# A nanobody against a YCII-related protein

The target is a YCII-related domain-containing protein from an unclassified Novosphingobium, and the sequence used may be just one domain of it. The site consists mainly of a helix rich in alanine and methionine, together with the charged loop that follows it.

Target sequence: MGKYVMVVQSAAVPGKEAEYRDWYDAVHFHEICAIPGITGGRRLEPTGVAMGGDGPQSLVLYEIEADDPGAVMAEMAARSADGRITRSEFMDRSQSKLWIYADREMEG

Starting nanobody: QVQLQESGGGLVQAGGSLRLSCAASAAPVSDLDTGWYRQAPGKERAAAAAAMGEDFAFAADSVKGRFTISRDNAKNTVYLQMNSLKPEDTAVYYCAAAPITGGRKAYWGQGTQVTVSS

Backbone model:
């Protein structure tokens, strides 16, 4: 059993930020969190404080406890194909990126 | 009304290969999340492989390394390449798809039988 963080960045189609936020909050976040292995998440927005360039408009960190984080991705893809996970016309697909990171053990 | 039509099933010996096809109509496959599901005798339908748009494709652990989902946008068709087939892969295989925008309705094909003999 390992611990991971799934890092998702995304953005709304220009002018549809409120619609995208509301849909993500009310629908999408909960659909993703229902995937076995995902134990919770945090929806984050930029504060305007940055160095090296702007961060993404939307950032979500999902906590994963699983033997294989690839199984979480497989379940996400399956649920997207059968409609249990929805997508939004308000999402700018060109801004969507996803990574899975493992905890780095540091010596105590 | 998206319509999905599977083909390519049949009888094959263990260790053999098959390629299933799923022809889509009424929407480009580039606008769909797609997947292949299978239902073996006496079992519930389960995902075998799926893709989210153009960037992500995955296969279930039981078929990982043996099955690959792909698509051809010009032919508006989704494929499942099945290699190193085993008798436990015997099932009815279904193509499923859901729009990447708008509603939550998924569309399903009628299924194609794959039988793997020892």
């Amino acid at each position: 059993m390992g611990k991971y963080v799934m890092v998702v960045q995304s953005a709304a189609v220009p002018g549809k930020e409120a619609e995208y936020r509301d849909w993500y909050d009310a629908v999408h976040f909960h659909e993703i969190c229902a995937i076995p292995g995902i134990t919770g998440g945090r929806r984050l927005e930029p504060t305007g404080v940055a160095m090296g360039g702007d961060g993404p408009q939307s950032l979500v960190l999902y906590e994963i406890e699983a033997d294989d984080p690839g199984a979480v991705m497989a379940e996400m893809a399956a649920r997207s194909a059968d409609g249990r996970i929805t997508r939004s016309e308000f999402m700018d697909r060109s801004q969507s990126k996803l990574w899975i990171y493992a905890d780095r053990e540091m010596e105590g | 009304q998206v319509q999905l039509q599977e083909s390519g099933g049949g009888l094959v010996q263990a260790g053999g290969s098959l390629r299933l096809s799923c022809a889509a109509s009424a929407a480009p496959v580039s606008d769909l999340d797609t997947g292949w599901y299978r239902q073996a005798p006496g079992k519930e339908r389960a995902a075998a492989a799926a893709a989210m748009g153009e960037d992500f494709a995955f296969a279930a652990d039981s078929v990982k390394g043996r099955f690959t989902i792909s698509r051809d946008n010009a032919k508006n068709t989704v494929y499942l390449q099945m290699n190193s087939l085993k008798p436990e892969d015997t099932a009815v295989y279904y193509c499923a798809a859901a729009p990447i925008t708008g509603g939550r309705k998924a569309y399903w094909g009628q299924g194609t039988q794959v039988t793997v003999s020892s």

Residues are numbered sequentially along each chain, without an antibody numbering scheme. All structures and binding effects here are model predictions, and none is an experimental finding. Each trial is made on the best design so far, the current lead, and compared with it.

## CDR3, CDR1 and the charged loop

Trial 1 is R104D, a charge reversal in CDR3. The binder's Arg104 forms a salt bridge with the target's Glu31, hydrogen-bonds to the Arg84 backbone and rests against Thr86. The predicted effect is negative. Asp104 holds no steady contact, probably because it is short and shares the charge of the target's Glu31. The binder's Asp33 and Thr101 also lose packing, although Asp33 gains a salt bridge to the target's Arg93.

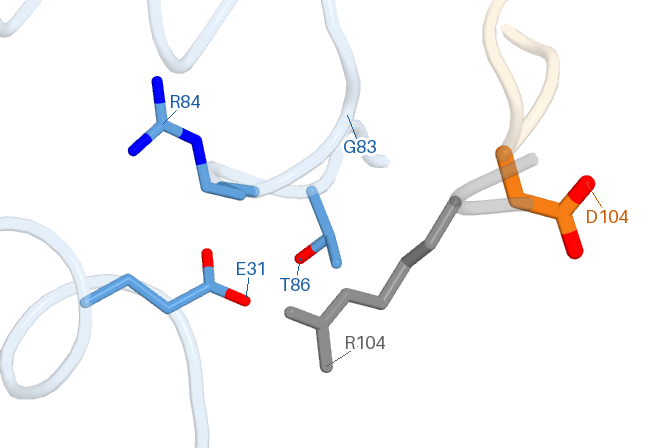
R104D, with the old side chain in gray, the new one in orange and the target's Glu31, Gly83, Arg84 and Thr86 in blue. Dashes in these pictures mark polar contacts in a single prediction; a bond that most other predictions lack is treated as absent in the text.

Trial 2 combines D33H and T101M. In CDR1, Asp33 lies against the target's Ser80 and pairs with Arg87, while in CDR3, Thr101 leans on the target's Glu89. Predicted binding is essentially unchanged, so neither swap is kept. His33 packs on the target's Ser80 and Ala81 without the salt bridge, and Met101 moves to Arg93. The binder's Tyr37 and Arg104 each lose a hydrogen bond, so new packing may be offsetting polar losses.

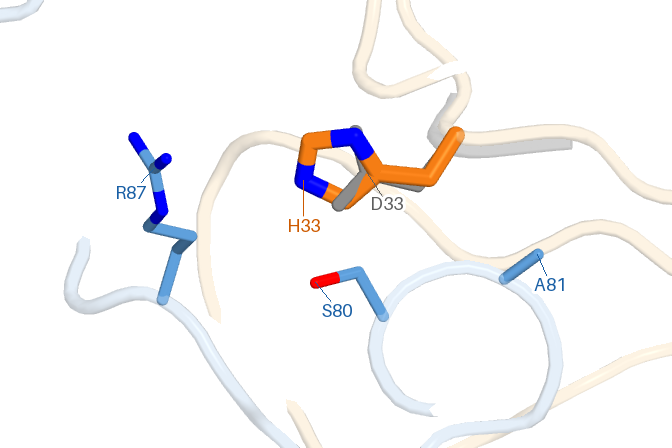
D33H beside the target's Ser80, Ala81 and Arg87.

## Along the helix

Trial 3 changes two neighbours in CDR2, with F58L and A59F. Phe58 covers the target's Met73 and Ala74, and Ala59 just grazes Ala74. The pair is predicted to diminish binding sharply, and the complex cannot be modelled with confidence. Removing a flat ring from the helix could be responsible, as could crowding at position 59.

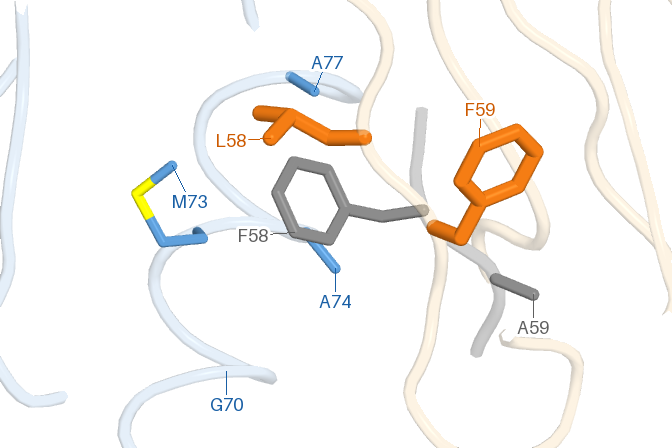
F58L and A59F near the target's Gly70, Met73, Ala74 and Ala77.

Trial 4, M52K, replaces a CDR2 methionine that lies across the target's Met76, Ala77 and Ser80. Here the predicted effect is negative. Lys52 gives up that packing and sits close to the target's Arg87, so it likely exchanges hydrophobic contact for repulsion between positive charges.

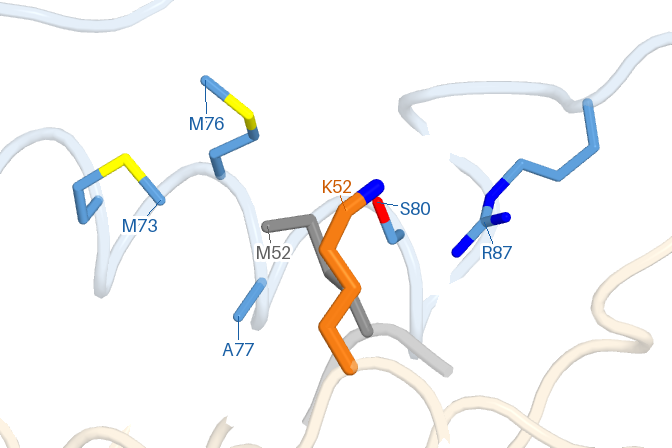
M52K with the target's Met73, Met76, Ala77, Ser80 and Arg87.

In trial 5, A50I and F56M enter CDR2 together. Ala50 sits against the target's Ala77 and Ala78, and Phe56 against its Met73. These swaps are predicted to diminish binding, and no reliable placement emerges. A branched isoleucine may not fit where alanines meet so closely, but the two effects cannot be separated.

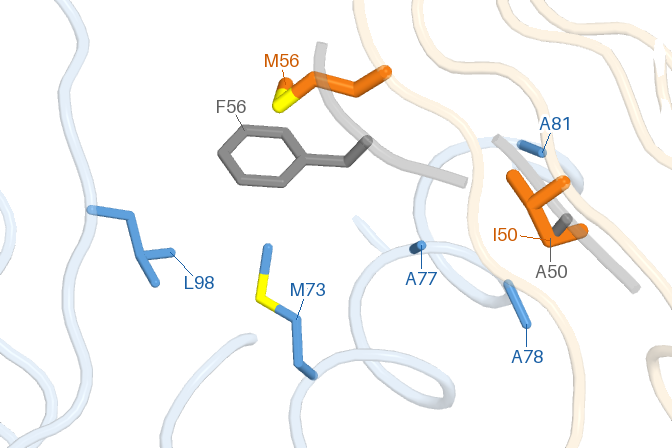
A50I and F56M near the target's Met73, Ala77, Ala78 and Ala81.

Trial 6 makes the swap G35P in CDR1, where the glycine only brushes the target's Ala81. The predicted effect is strongly negative, and the binder's position becomes uncertain. So light a contact explains little. Proline restricts the backbone and removes its amide hydrogen, which may disturb the nanobody's own fold.

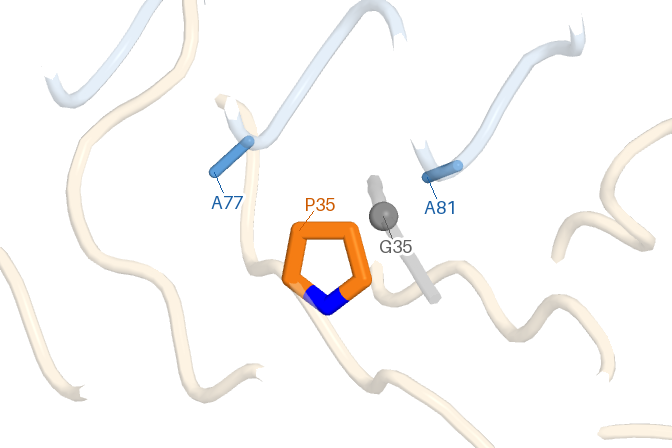
G35P opposite the target's Ala77 and Ala81.

Trial 7 is F56S, which removes the CDR2 ring resting on the target's Met73. It is predicted to boost binding, and this design becomes the current lead. Ser56 itself makes no lasting contact. Elsewhere, the binder's Asp33 now packs on the target's Ala81 and Tyr37 on its Ala78, while Thr101 exchanges packing on Glu89 for a backbone hydrogen bond. Losing the ring may let the binder settle differently on the helix. The binder's Arg104 loses its salt bridge and hydrogen bond, so those appear dispensable.

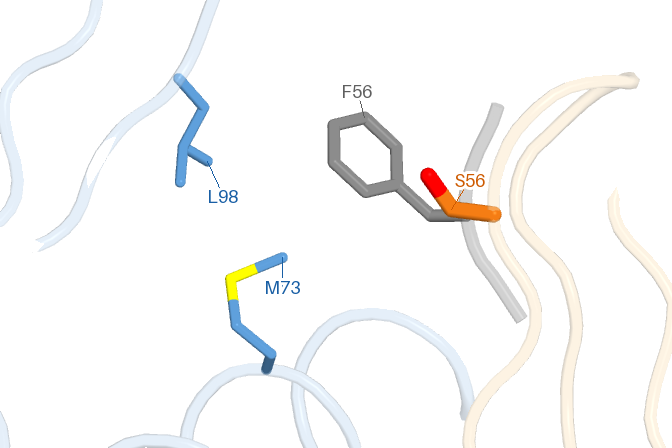
F56S with the target's Met73 and Leu98.

Trial 8 tests A59L, enlarging the CDR2 alanine that skims the target's Ala74. The swap is predicted to diminish binding greatly, leaving no dependable model of the complex. With Phe58 still present, this shows that a larger residue at position 59 can be costly by itself.

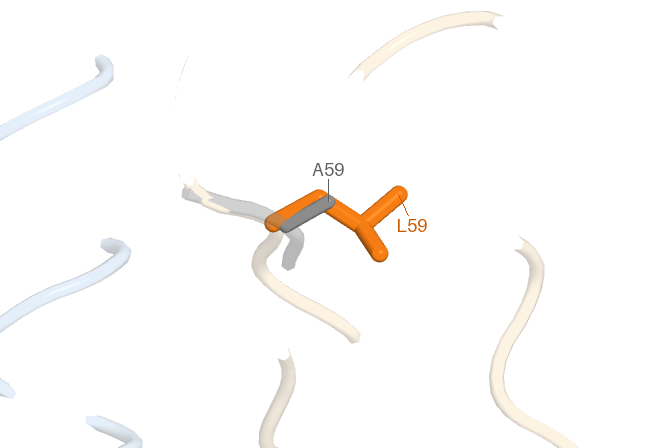
A59L laid onto the earlier design's pose, with no target residue close enough to draw.

## Around Ala81 and the adjoining loop

Trial 9, G53D, adds an acid to CDR2 at a glycine with no steady target contact. The predicted effect is neutral, and the current lead stays. Asp53 only just reaches the target's Arg93, apparently too loosely for the opposite charges to matter. The binder's Arg104 regains its salt bridge to the target's Glu31, with no net benefit.

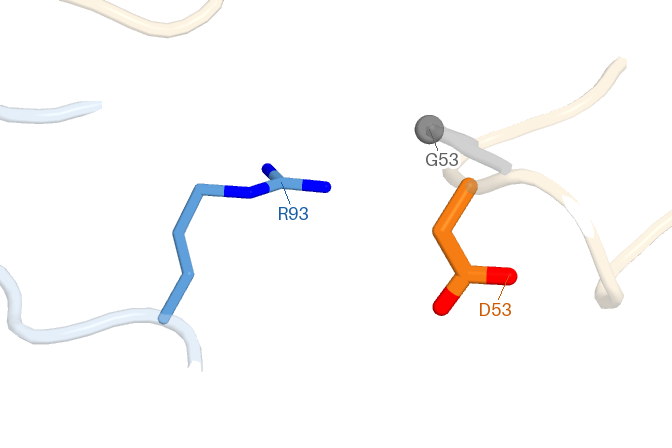
G53D near the target's Arg93.

Trial 10 is T34V, at a CDR1 threonine in faint contact with the target's Ala81. Predicted binding holds level, and the swap is not kept. Valine has nearly the same shape and makes the same marginal contact, suggesting that the hydroxyl contributes little.

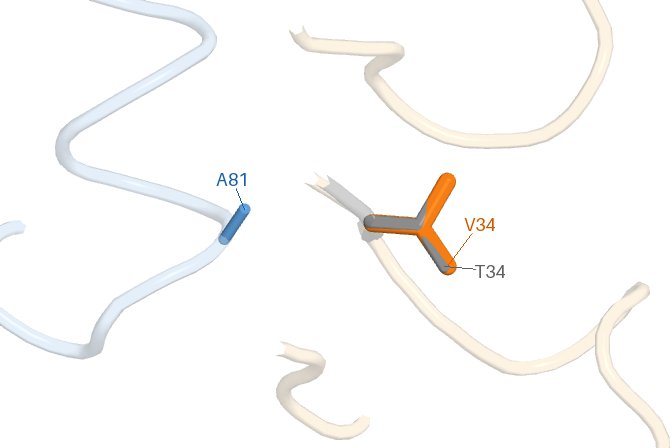
T34V beside the target's Ala81.

Trial 11 brings A98S and P99R into CDR3. Ala98 packs on the target's Ala81 and shares a backbone hydrogen bond with it, while Pro99 grazes the target's Arg87. The predicted effect is positive, and both swaps join the current lead. Ser98 keeps the backbone bond and adds hydrogen bonds to the target's backbone at Ser80, Ala81 and Gly83. Arg99 remains only lightly in touch with the target's Arg87. A helix end exposes carbonyl oxygens that suit a small hydroxyl, which makes serine a plausible contributor. Replacing the proline could also matter, however, and neither swap is tested alone.

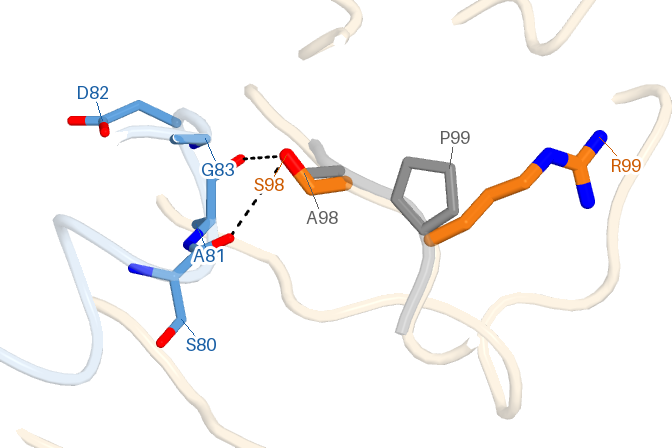
A98S and P99R with the target's Ser80, Ala81, Asp82 and Gly83.

## The margins of the interface

Trial 12 applies A59L to the updated lead, where Ala59 still skims the target's Ala74. Once again the predicted effect is strongly negative. Leu59 has no steady target contact, so a direct clash is not evident. Since every larger residue tried here accompanies a steep predicted loss, bulk may distort the binder around Phe58.

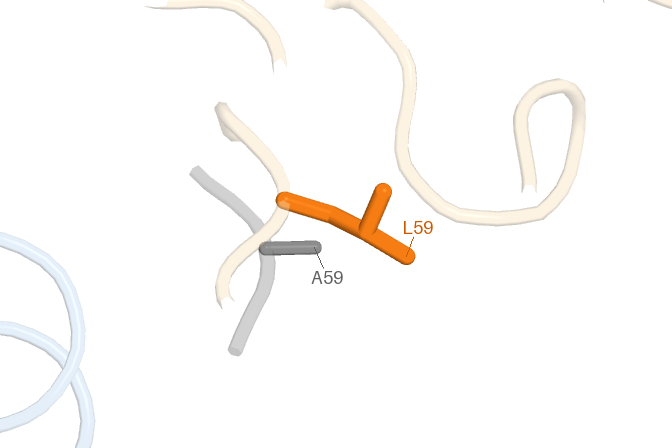
A59L, with no target residue near enough to be shown.

Trial 13 pairs A96K with T101N in CDR3. Ala96 lightly touches the target's Ala81, and Thr101 bonds backbone to backbone with the target's Glu89. Together they are predicted to diminish binding severely, and the model cannot place the binder with confidence. A long, charged lysine may be hard to accommodate at the base of CDR3, though the asparagine could share the blame.

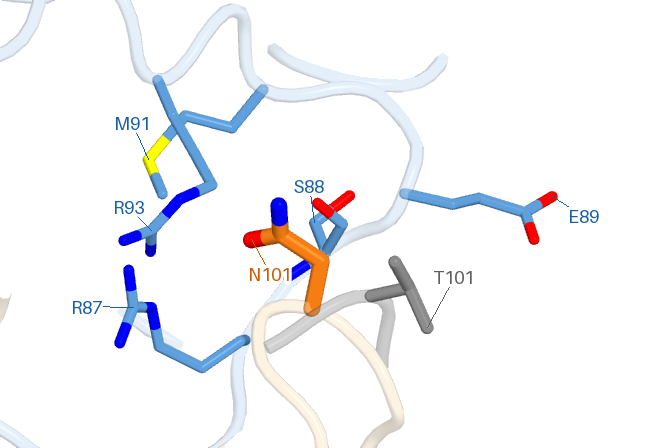
T101N laid onto the earlier design's pose, near the target's Arg87, Ser88, Glu89 and Arg93.

Trial 14, T34R, returns to the CDR1 threonine at the edge of the target's Ala81. The predicted effect is neutral, so threonine stays. Arg34 makes just as little contact. The binder's Asp33 and Ser98 gain packing on the target's Ala81, while hydrogen bonds to its Gly83 and Glu89 disappear. Tolerance of both valine and arginine suggests that this side chain points away from the interface.

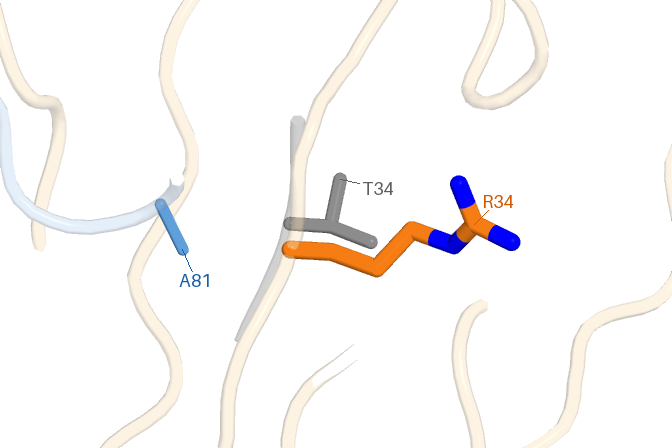
T34R beside the target's Ala81.

## Around Arg87

Trial 15 is D33E, lengthening the CDR1 acid that rests on the target's Ser80 and pairs with Arg87. This conservative swap is predicted to diminish binding. Glu33 keeps both interactions, but the binder's Met52 comes off the target's Ser80, and Ile100 comes off its Arg87. The extra reach may push neighbouring side chains out of position, a cost that the more compact histidine did not show in its paired trial.

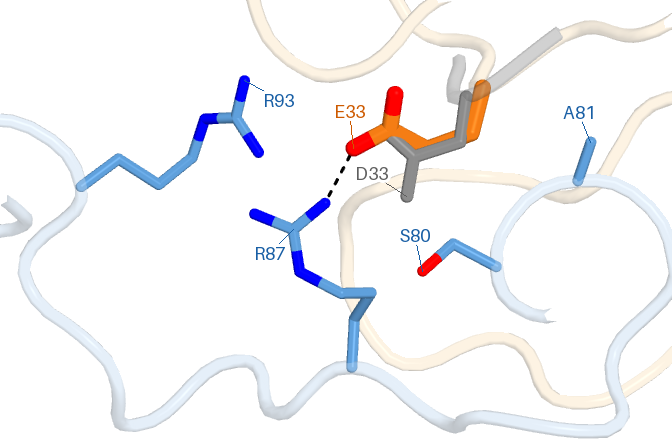
D33E with the target's Ser80, Ala81, Arg87 and Arg93.

Trial 16 introduces G102I in CDR3, where the glycine passes lightly over the target's Arg87, Ser88 and Glu89. The predicted effect is negative and large. Ile102 finds no steady partner, the binder's Ile100 loses its packing on the target's Arg87, and Thr101 loses its backbone bond to Glu89. CDR3 probably relies on glycine's small size or flexibility to follow the target's loop.

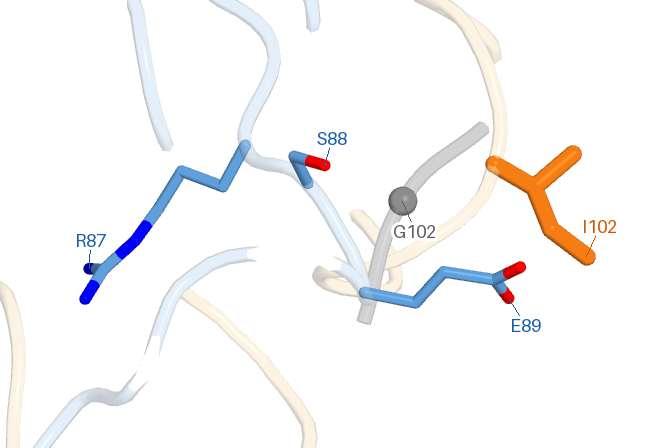
G102I near the target's Arg87, Ser88 and Glu89.

Trial 17 is G53Y, at the CDR2 glycine that now grazes the target's Arg93. The swap is predicted to boost binding and is kept. Tyr53 packs on the target's Met76, Ala77, Ser80 and Arg87, and also hydrogen-bonds to Arg87. CDR2 shifts around it: Ala51 takes over from Ala50 against the target's Ala77 and Ala78, Met52 leaves Met76, and Glu54 gains a salt bridge to Arg87. Tyrosine likely suits this spot because its ring covers the helix while its polar tip meets the arginine, a combination aspartate cannot offer.

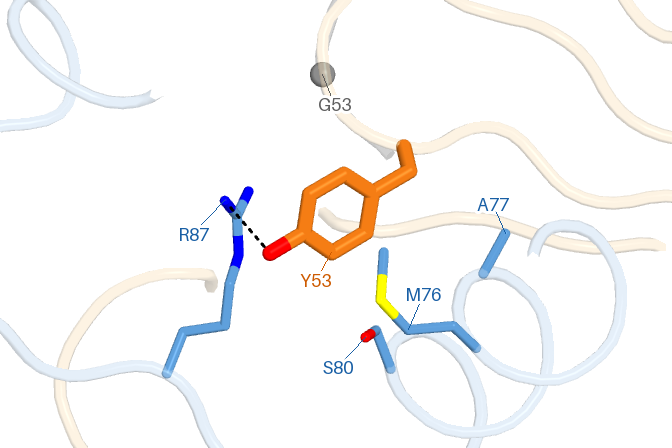
G53Y, with the old binder laid onto the new pose beside the target's Met76, Ala77, Ser80 and Arg87.

## What this target wants

The best design carries G53Y, F56S, A98S and P99R. It is predicted to bind far better than the starting nanobody, and its interface is modelled with confidence.

Final nanobody: QVQLQESGGGLVQAGGSLRLSCAASAAPVSDLDTGWYRQAPGKERAAAAAAMYEDSAFAADSVKGRFTISRDNAKNTVYLQMNSLKPEDTAVYYCAASRITGGRKAYWGQGTQVTVSS

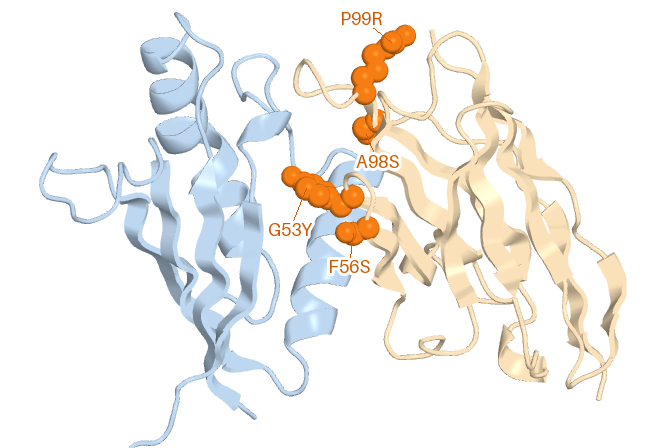
The final complex, with the target in pale blue, the binder in pale orange and the side chains that differ from the start as orange spheres.

Along the target's helix, the predictions favor aromatic rings at binder positions 53 and 58, a small Ala51 against the target's Ala77 and Ala78, and serine over phenylalanine at binder position 56. At the helix end, the binder's Tyr37, Ala106 and Trp108 pack around the target's Asp82, and Ser98, favored together with Arg99, hydrogen-bonds to the exposed backbone. The target's Arg87 and Arg93 are met by the binder's acids, Asp33 and Glu54, and by hydrophobic packing from Ile100.

The predictions favor keeping the binder's Gly35, Ala59 and Gly102, although they hardly touch the target, while position 34 is permissive. They argue against lysine at binder position 52, aspartate at 104 and the longer glutamate at 33. Enlarging binder positions 50 and 96 also looks risky, though each was tried only alongside another swap.